# Antibody variants against a Streptomycetaceae carrier domain

The target is a carrier domain-containing protein from Streptomycetaceae, possibly represented here by a single domain. Its site spans helices and loops that mix charged, aromatic and aliphatic side chains.

Target sequence: MDVADRVTAVLVRMYRLAPESVLPDVPLYRLHIDSLALEELRLVLEDELRIDLEDVRLTSRSTVRELMDAVCAKTATV

Starting antibody Fv: VH: QVQLVQSGAEVKKPGASVKVSCKASGYTFTDVNINWVRQAPGQGLEWMGEIVQRNGEAYYDEKFQGRVTMTRDTSISTAYMELSRLRSDDTAVYYCARGGDKGDLSFYYWGQGTTVTVSS VL: DIQMTQSPSFLSASVGDRVTITCRASQSIYFVLAWYQQKPEKAPKRLIYKASSLQSGVPSRFSGSGSGTEFTLTISSLQPEDFATYYCQQDYSASITFGQGTKLEIK

Folding the sequences together gives this model.
Amino acid sequence: MDVADRVTAVLVRMYRLAPESVLPDVPLYRLHIDSLALEELRLVLEDELRIDLEDVRLTSRSTVRELMDAVCAKTATV
Amino acid sequence: QVQLVQSGAEVKKPGASVKVSCKASGYTFTDVNINWVRQAPGQGLEWMGEIVQRNGEAYYDEKFQGRVTMTRDTSISTAYMELSRLRSDDTAVYYCARGGDKGDLSFYYWGQGTTVTVSS
Amino acid sequence: DIQMTQSPSFLSASVGDRVTITCRASQSIYFVLAWYQQKPEKAPKRLIYKASSLQSGVPSRFSGSGSGTEFTLTISSLQPEDFATYYCQQDYSASITFGQGTKLEIK
């Protein structure tokens, strides 16, 4: 399962989203992911993917693409 | 059972402000964003913005940035839209709307609309 | 912003006709498109969401198709109560936009 599929699965599970709604330019706040929910998401992704997102700048205004790109960048650097 | 009930019609003078309310029932208010859409007489639908109910953060269409403020009171499950420095071309019906459930984000539930008339 | 262009703007047809309304997006919105019917002095009513999913309670003569940039709403056999204005809408991007509307009149 690639990183994008893993991130989609986490979003679907945590926020009860339809998988088809997780599309590149959708802003996170439209998926009802507020700033507190986003901090929880960071922790879950860090744990499941064994990555460090401490220096990643993400907000609820970020798109799904921006989230995916940030996570992919961190998994590529191992 | 989901209902969005809006405040009544308003008549305002140019330069004034108007604040429209949208009371929600039949669901957990903080789970779903509220959107505001307006329609001038004989014209199409125009999205104004949306507000995240849990934290109160609002996101506005550029056209209304600086004149619109969207707020909510979670204790009474009510969203508000305030439009300032009213002009005659702000005469419209203002709707609140929300998406369906589980990633169904386009607007299934609509308020009945609030007519705002701006005239001297 | 993603521009949504409907055609035609006005349509006159007879009861029983098959009617097709087209909506084009200025860039791909995948399937994130809804269709609304609006009758005078009423709030819009969602007919179709996710491009092709029929809203519960909407007659089966309504259908939606398309993805990417080109979408259609079809009424397979026009009824008198279908006289209304129809709007498409995308909520794929941060700025939500509607088509300009198609006014459907019954001959």

Nothing here is measured in a laboratory: both structures and outcomes are computed. Numbering is sequential along each chain. Binder residues carry VH or VL, and all others belong to the target. Each variant is made from and compared with the baseline, the best design so far.

## Around target D34, R30 and L23

Does VH R to Q at position 54 make the association less stable?

Prediction: Yes, it becomes less stable. VH R54 forms a salt bridge with D34, which neutral glutamine cannot reproduce. Lost charge is a plausible cause, though the variant cannot be placed reliably on the target.

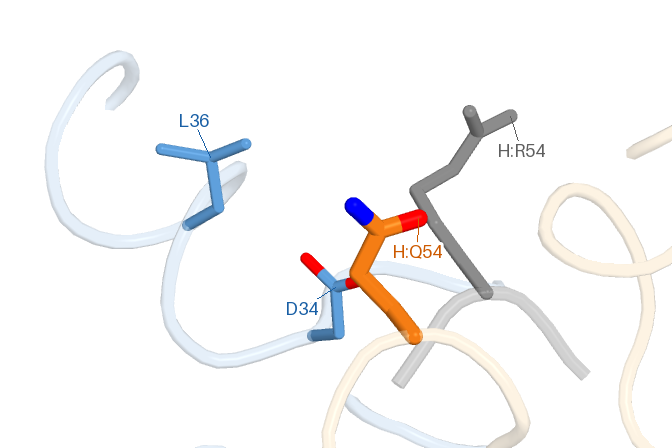
VH R to Q at position 54 beside D34 and L36, with the old side chain gray, the new one orange and target residues blue. Only one of the repeated predictions is pictured each time, with dashes for its possible hydrogen bonds; some don't hold up in repeat predictions, and the text doesn't count them.

Does VL D to S at position 91 compromise binding?

Prediction: No, it is a large improvement and becomes the baseline. Both residues hydrogen-bond to R30 through their backbone, so the contacts do not explain the gain. Perhaps a small, neutral side chain is easier to bury here.

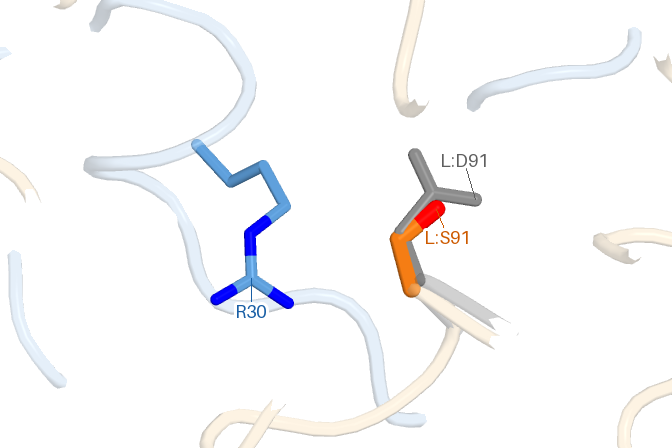
VL D to S at position 91, with R30.

Should VL Y to H at position 30 be considered a downgrade?

Prediction: Yes, a downgrade. Tyrosine rests against L23 and P24, whereas histidine hardly reaches them. This nonpolar patch probably prefers the larger, less polar ring.

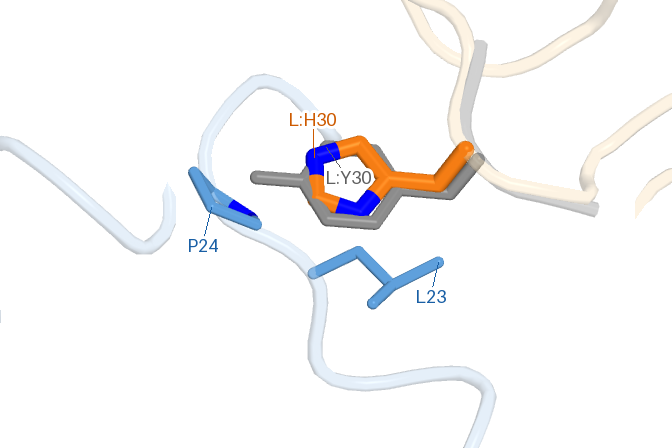
VL Y to H at position 30, with L23 and P24.

Does VH V to L at position 52 give a stronger or weaker binder?

Prediction: Stronger, and it becomes the baseline. Valine only grazes Y29 and D34, while leucine packs against both and H32. VH V32 also gains contact with H32. The longer side chain seems to fill a gap.

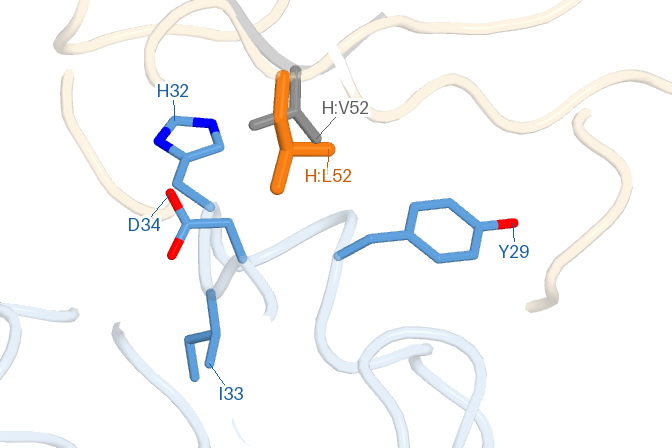
VH V to L at position 52, with Y29, H32 and D34.

Does VL S to A at position 93 destabilize the association?

Prediction: No, stability is about the same, and the baseline stays. The backbone hydrogen bond to R30 survives, suggesting that the hydroxyl is dispensable.

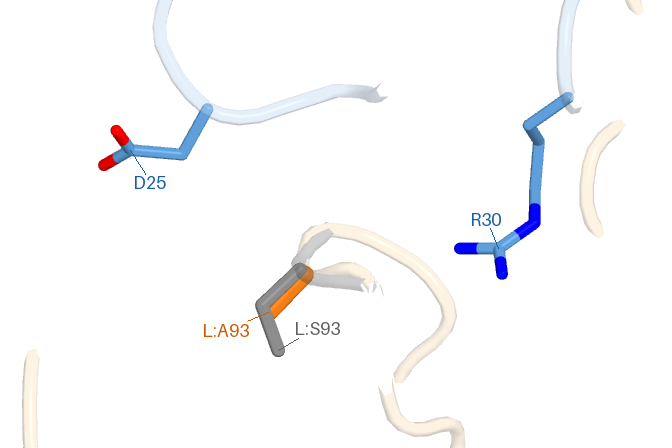
VL S to A at position 93, with D25 and R30.

## Across the VH and VL contact loops

Do VH K to P at position 102, VL F to Y at position 31 and VL A to I at position 94 together compromise binding?

Prediction: Yes, they do. VH P102, like the lysine, only skims the target. VL Y31 keeps the packing against E20 and L23 and adds a hydrogen bond to the E20 backbone. VL I94 retains its backbone bond to R30, adds one to Y29 and meets P27, while VH N33 gains bonds to H32. These added contacts do not explain the loss, and no single change can be blamed.

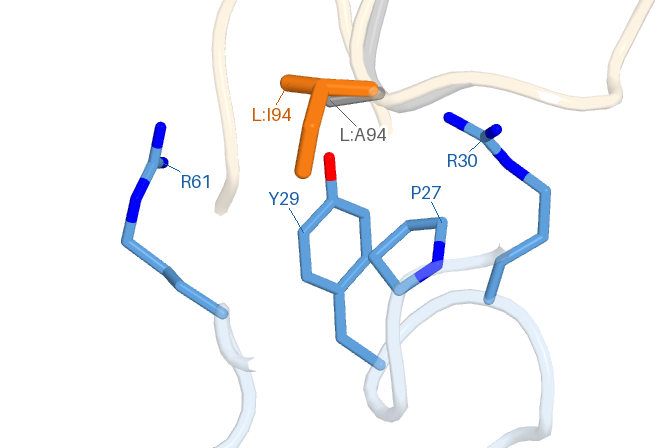
VL A to I at position 94, with P27, Y29 and R30.

Is VH R to Y at position 54 a downgrade from the baseline?

Prediction: Yes, a large one. The D34 salt bridge gives way to glancing contact with D34 and L36. As with glutamine, losing the positive charge probably matters.

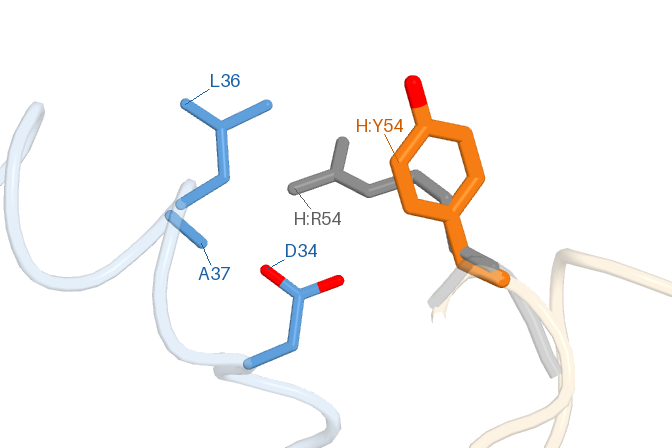
VH R to Y at position 54, with D34 and L36.

Does VL I to D at position 96 strengthen or weaken binding?

Prediction: It weakens it. Isoleucine lies against R30, while aspartate scarcely touches it. An opposite charge apparently cannot replace that packing when no salt bridge forms.

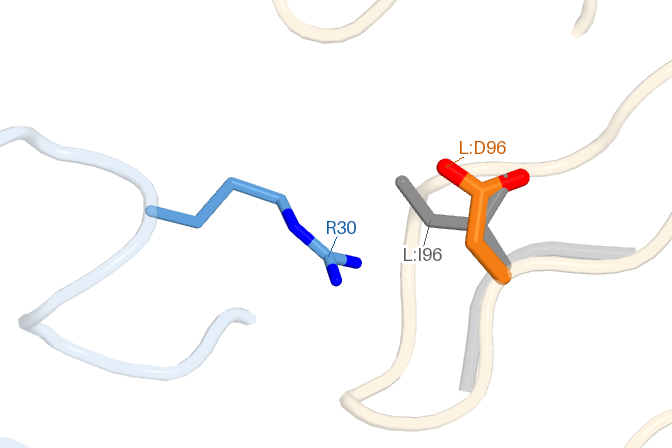
VL I to D at position 96, with R30.

Do the VL changes V to Y at position 32, Y to A at position 92 and A to V at position 94 make the association less stable?

Prediction: Yes, far less stable. In the baseline, VL V32 brushes L23, VL A94 bonds to R30 through its backbone, and VL Y92 packs against L23 and D25 while hydrogen-bonding to D25 and V26. Losing that tyrosine may be costly, but the changes are not separated and the variant's modelled placement is too uncertain to interpret.

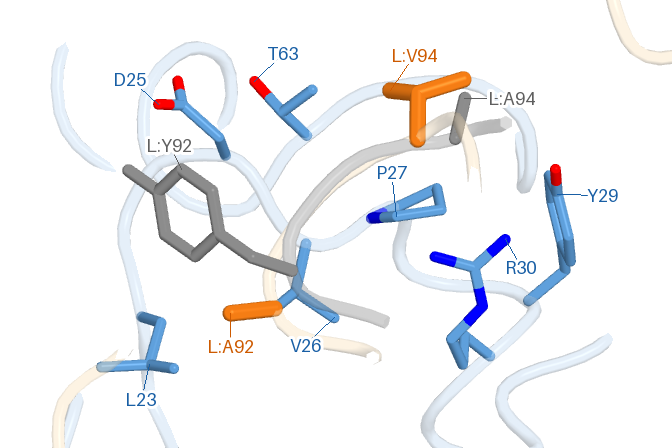
VL Y to A at position 92 and A to V at position 94, with L23, D25 and R30.

Is binding compromised by combining VH V to W at position 32, VH Y to P at position 59 and VL F to K at position 31?

Prediction: No, it improves, and all three enter the baseline. VH W32 contacts H32, as valine does. VH P59 keeps Y29 but loses R61, and VL K31 gives up the packing against E20 and L23. Elsewhere, VH E57 gains a hydrogen bond to S60, VH L105 reaches V26, and VH D31 loses its backbone bond to H32. No one change can be credited.

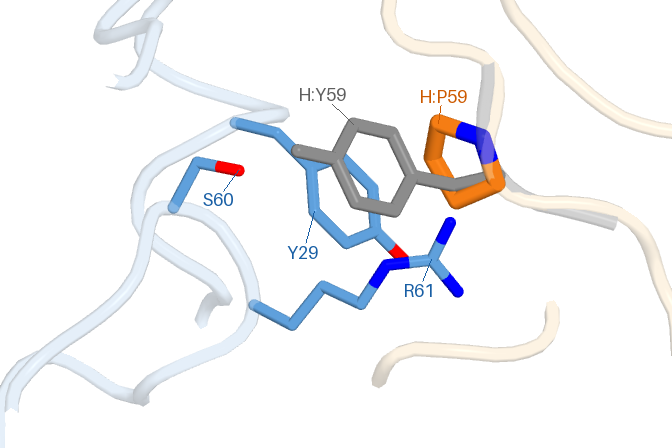
VH Y to P at position 59, with Y29, S60 and R61.

## Target R30 and the stretch around E20

Should VH E to W at position 50 count as a downgrade?

Prediction: Yes, a severe one. Tryptophan packs against Y29 and R30 but forfeits glutamate's salt bridge to R30. Contacts elsewhere with S21, E20 and V26 also loosen, suggesting that added bulk compounds the lost charge.

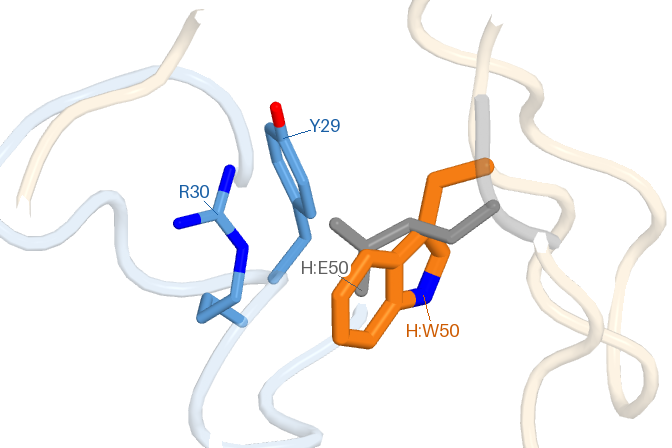
VH E to W at position 50, with Y29 and R30.

Is the variant with VL K to T at position 50 a stronger or weaker binder?

Prediction: Neither, it is about on par, so lysine stays. Threonine hardly meets E20, giving up both packing and a salt bridge. That ion pair may contribute little because water competes for both charges.

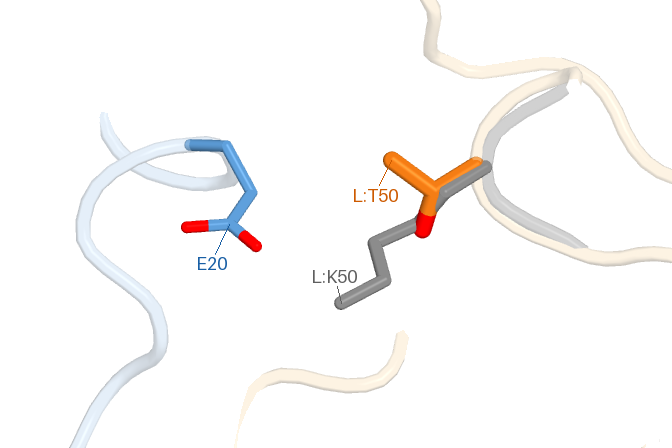
VL K to T at position 50, with E20.

Do VH P to L at position 59, VH G to L at position 103 and VL S to P at position 91 destabilize the association?

Prediction: Yes, greatly. VH L59 still meets Y29, and VL P91 keeps the backbone bond to R30. VH L103 packs against L17 and A18, which glycine only grazes, and VH A58 gains a backbone bond to R61. However, packing is lost between VH N33 and H32, VH L105 and S21, and VL K50 and E20. Altered loop shapes could be responsible, but the individual effects are unknown.

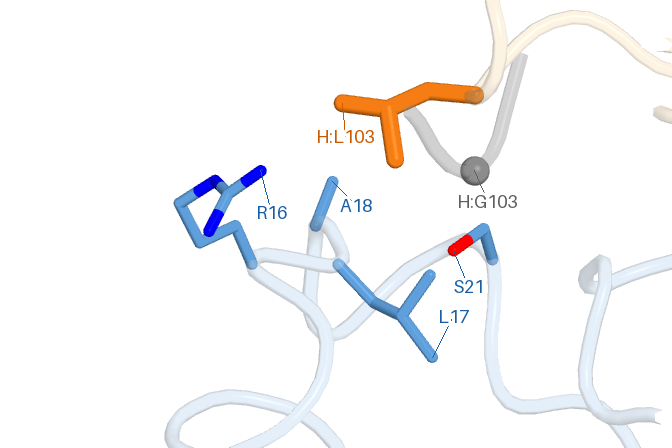
VH G to L at position 103, with L17, A18 and S21.

## The target surface from L23 to L36

Does VH R to K at position 54 compromise binding?

Prediction: No, it matches the baseline, which is retained. Lysine only brushes D34, losing the salt bridge and the L36 packing, while VH N55 gains a hydrogen bond to S35. Since glutamine and tyrosine both fare worse, positive charge near D34 may matter more than a direct bridge.

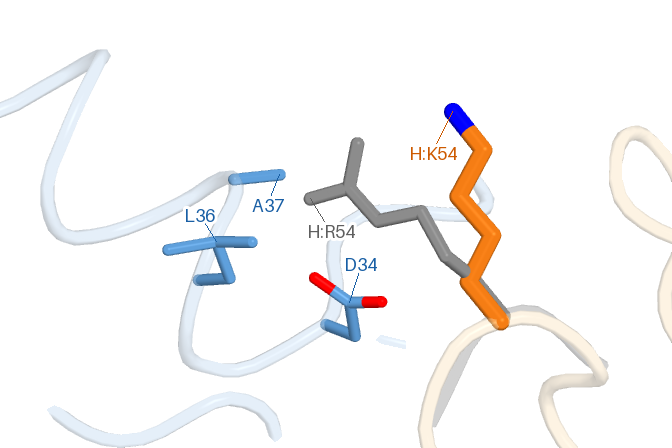
VH R to K at position 54, with D34 and L36.

Is VH P to Y at position 59 a step down?

Prediction: No, essentially a lateral move, and proline stays. Tyrosine keeps Y29 and regains R61. VH E57 loses its bond to S60 as VH N55 gains one to S35. This reversal suggests that the earlier combined gain does not depend on proline.

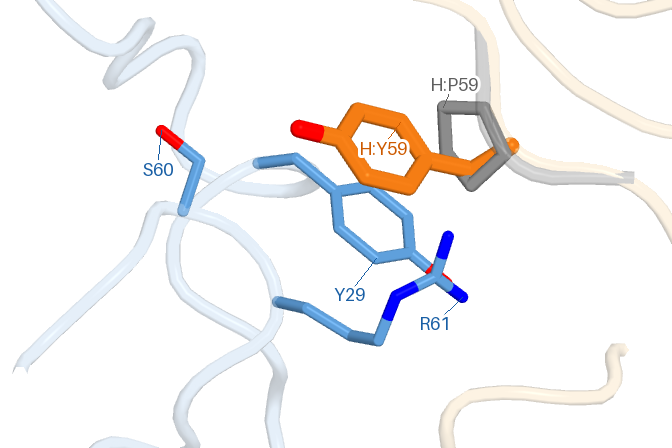
VH P to Y at position 59, with Y29, S60 and R61.

Does VL Y to F at position 92 make binding stronger or weaker?

Prediction: Weaker. Phenylalanine still lies against L23 and D25 and keeps the backbone bond with V26, though its packing shifts from V26 to P24. The hydrogen bonds to D25 disappear, so the missing hydroxyl is the likely cause, despite a new bond from VH N55 to S35.

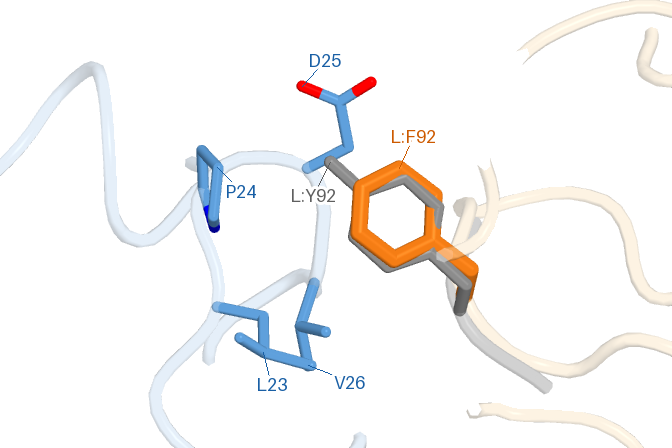
VL Y to F at position 92, with L23, P24, D25 and V26.

Do the VH changes N to F at position 33, L to G at position 52 and G to E at position 99 make the association less stable?

Prediction: Yes, stability falls. VH F33 packs against Y29 and H32 but lacks asparagine's bond to the Y29 backbone, and VH G52 loses leucine's contacts with Y29 and D34. Packing against V26 and E20 also diminishes. A new hydrogen bond from VH E99 to H32 and added S35 contacts apparently do not compensate, though no change is isolated.

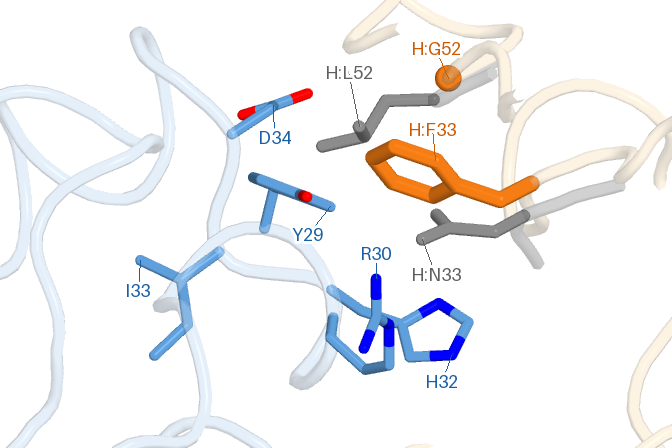
VH N to F at position 33 and L to G at position 52, with Y29, H32 and D34.

## The whole interface

The best design carries VH V to W at position 32, V to L at position 52 and Y to P at position 59, plus VL F to K at position 31 and D to S at position 91. It ranks far above the start, with a confidently predicted interface.

Final sequence: VH: QVQLVQSGAEVKKPGASVKVSCKASGYTFTDWNINWVRQAPGQGLEWMGEILQRNGEAPYDEKFQGRVTMTRDTSISTAYMELSRLRSDDTAVYYCARGGDKGDLSFYYWGQGTTVTVSS VL: DIQMTQSPSFLSASVGDRVTITCRASQSIYKVLAWYQQKPEKAPKRLIYKASSLQSGVPSRFSGSGSGTEFTLTISSLQPEDFATYYCQQSYSASITFGQGTKLEIK

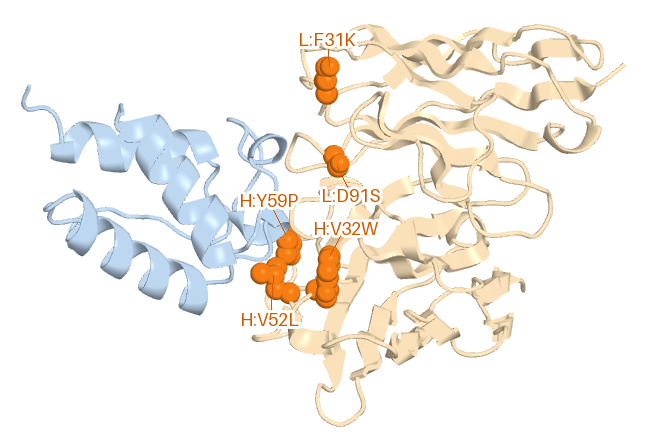
The final complex, with the target pale blue, the binder pale orange and side chains that differ from the start as orange spheres.

The predictions favor surrounding R30 with an acid at VH 50, nonpolar packing from VL I96 and VH L105, and backbone hydrogen bonds from VL 91, 93 and 94. Serine is much preferred to aspartate at VL 91. Near Y29 and D34, they favor leucine's reach at VH 52 and a positive charge at VH 54. Along L23 to V26, they favor tyrosines: VL Y30 for packing, and VL Y92 for hydrogen bonding as well.

VL 50, VL 93 and VH 59 tolerate the single changes tried. The predictions argue against aspartate at VL 91 or 96, tryptophan at VH 50, an uncharged VH 54, and assuming that extra contacts alone make a better design.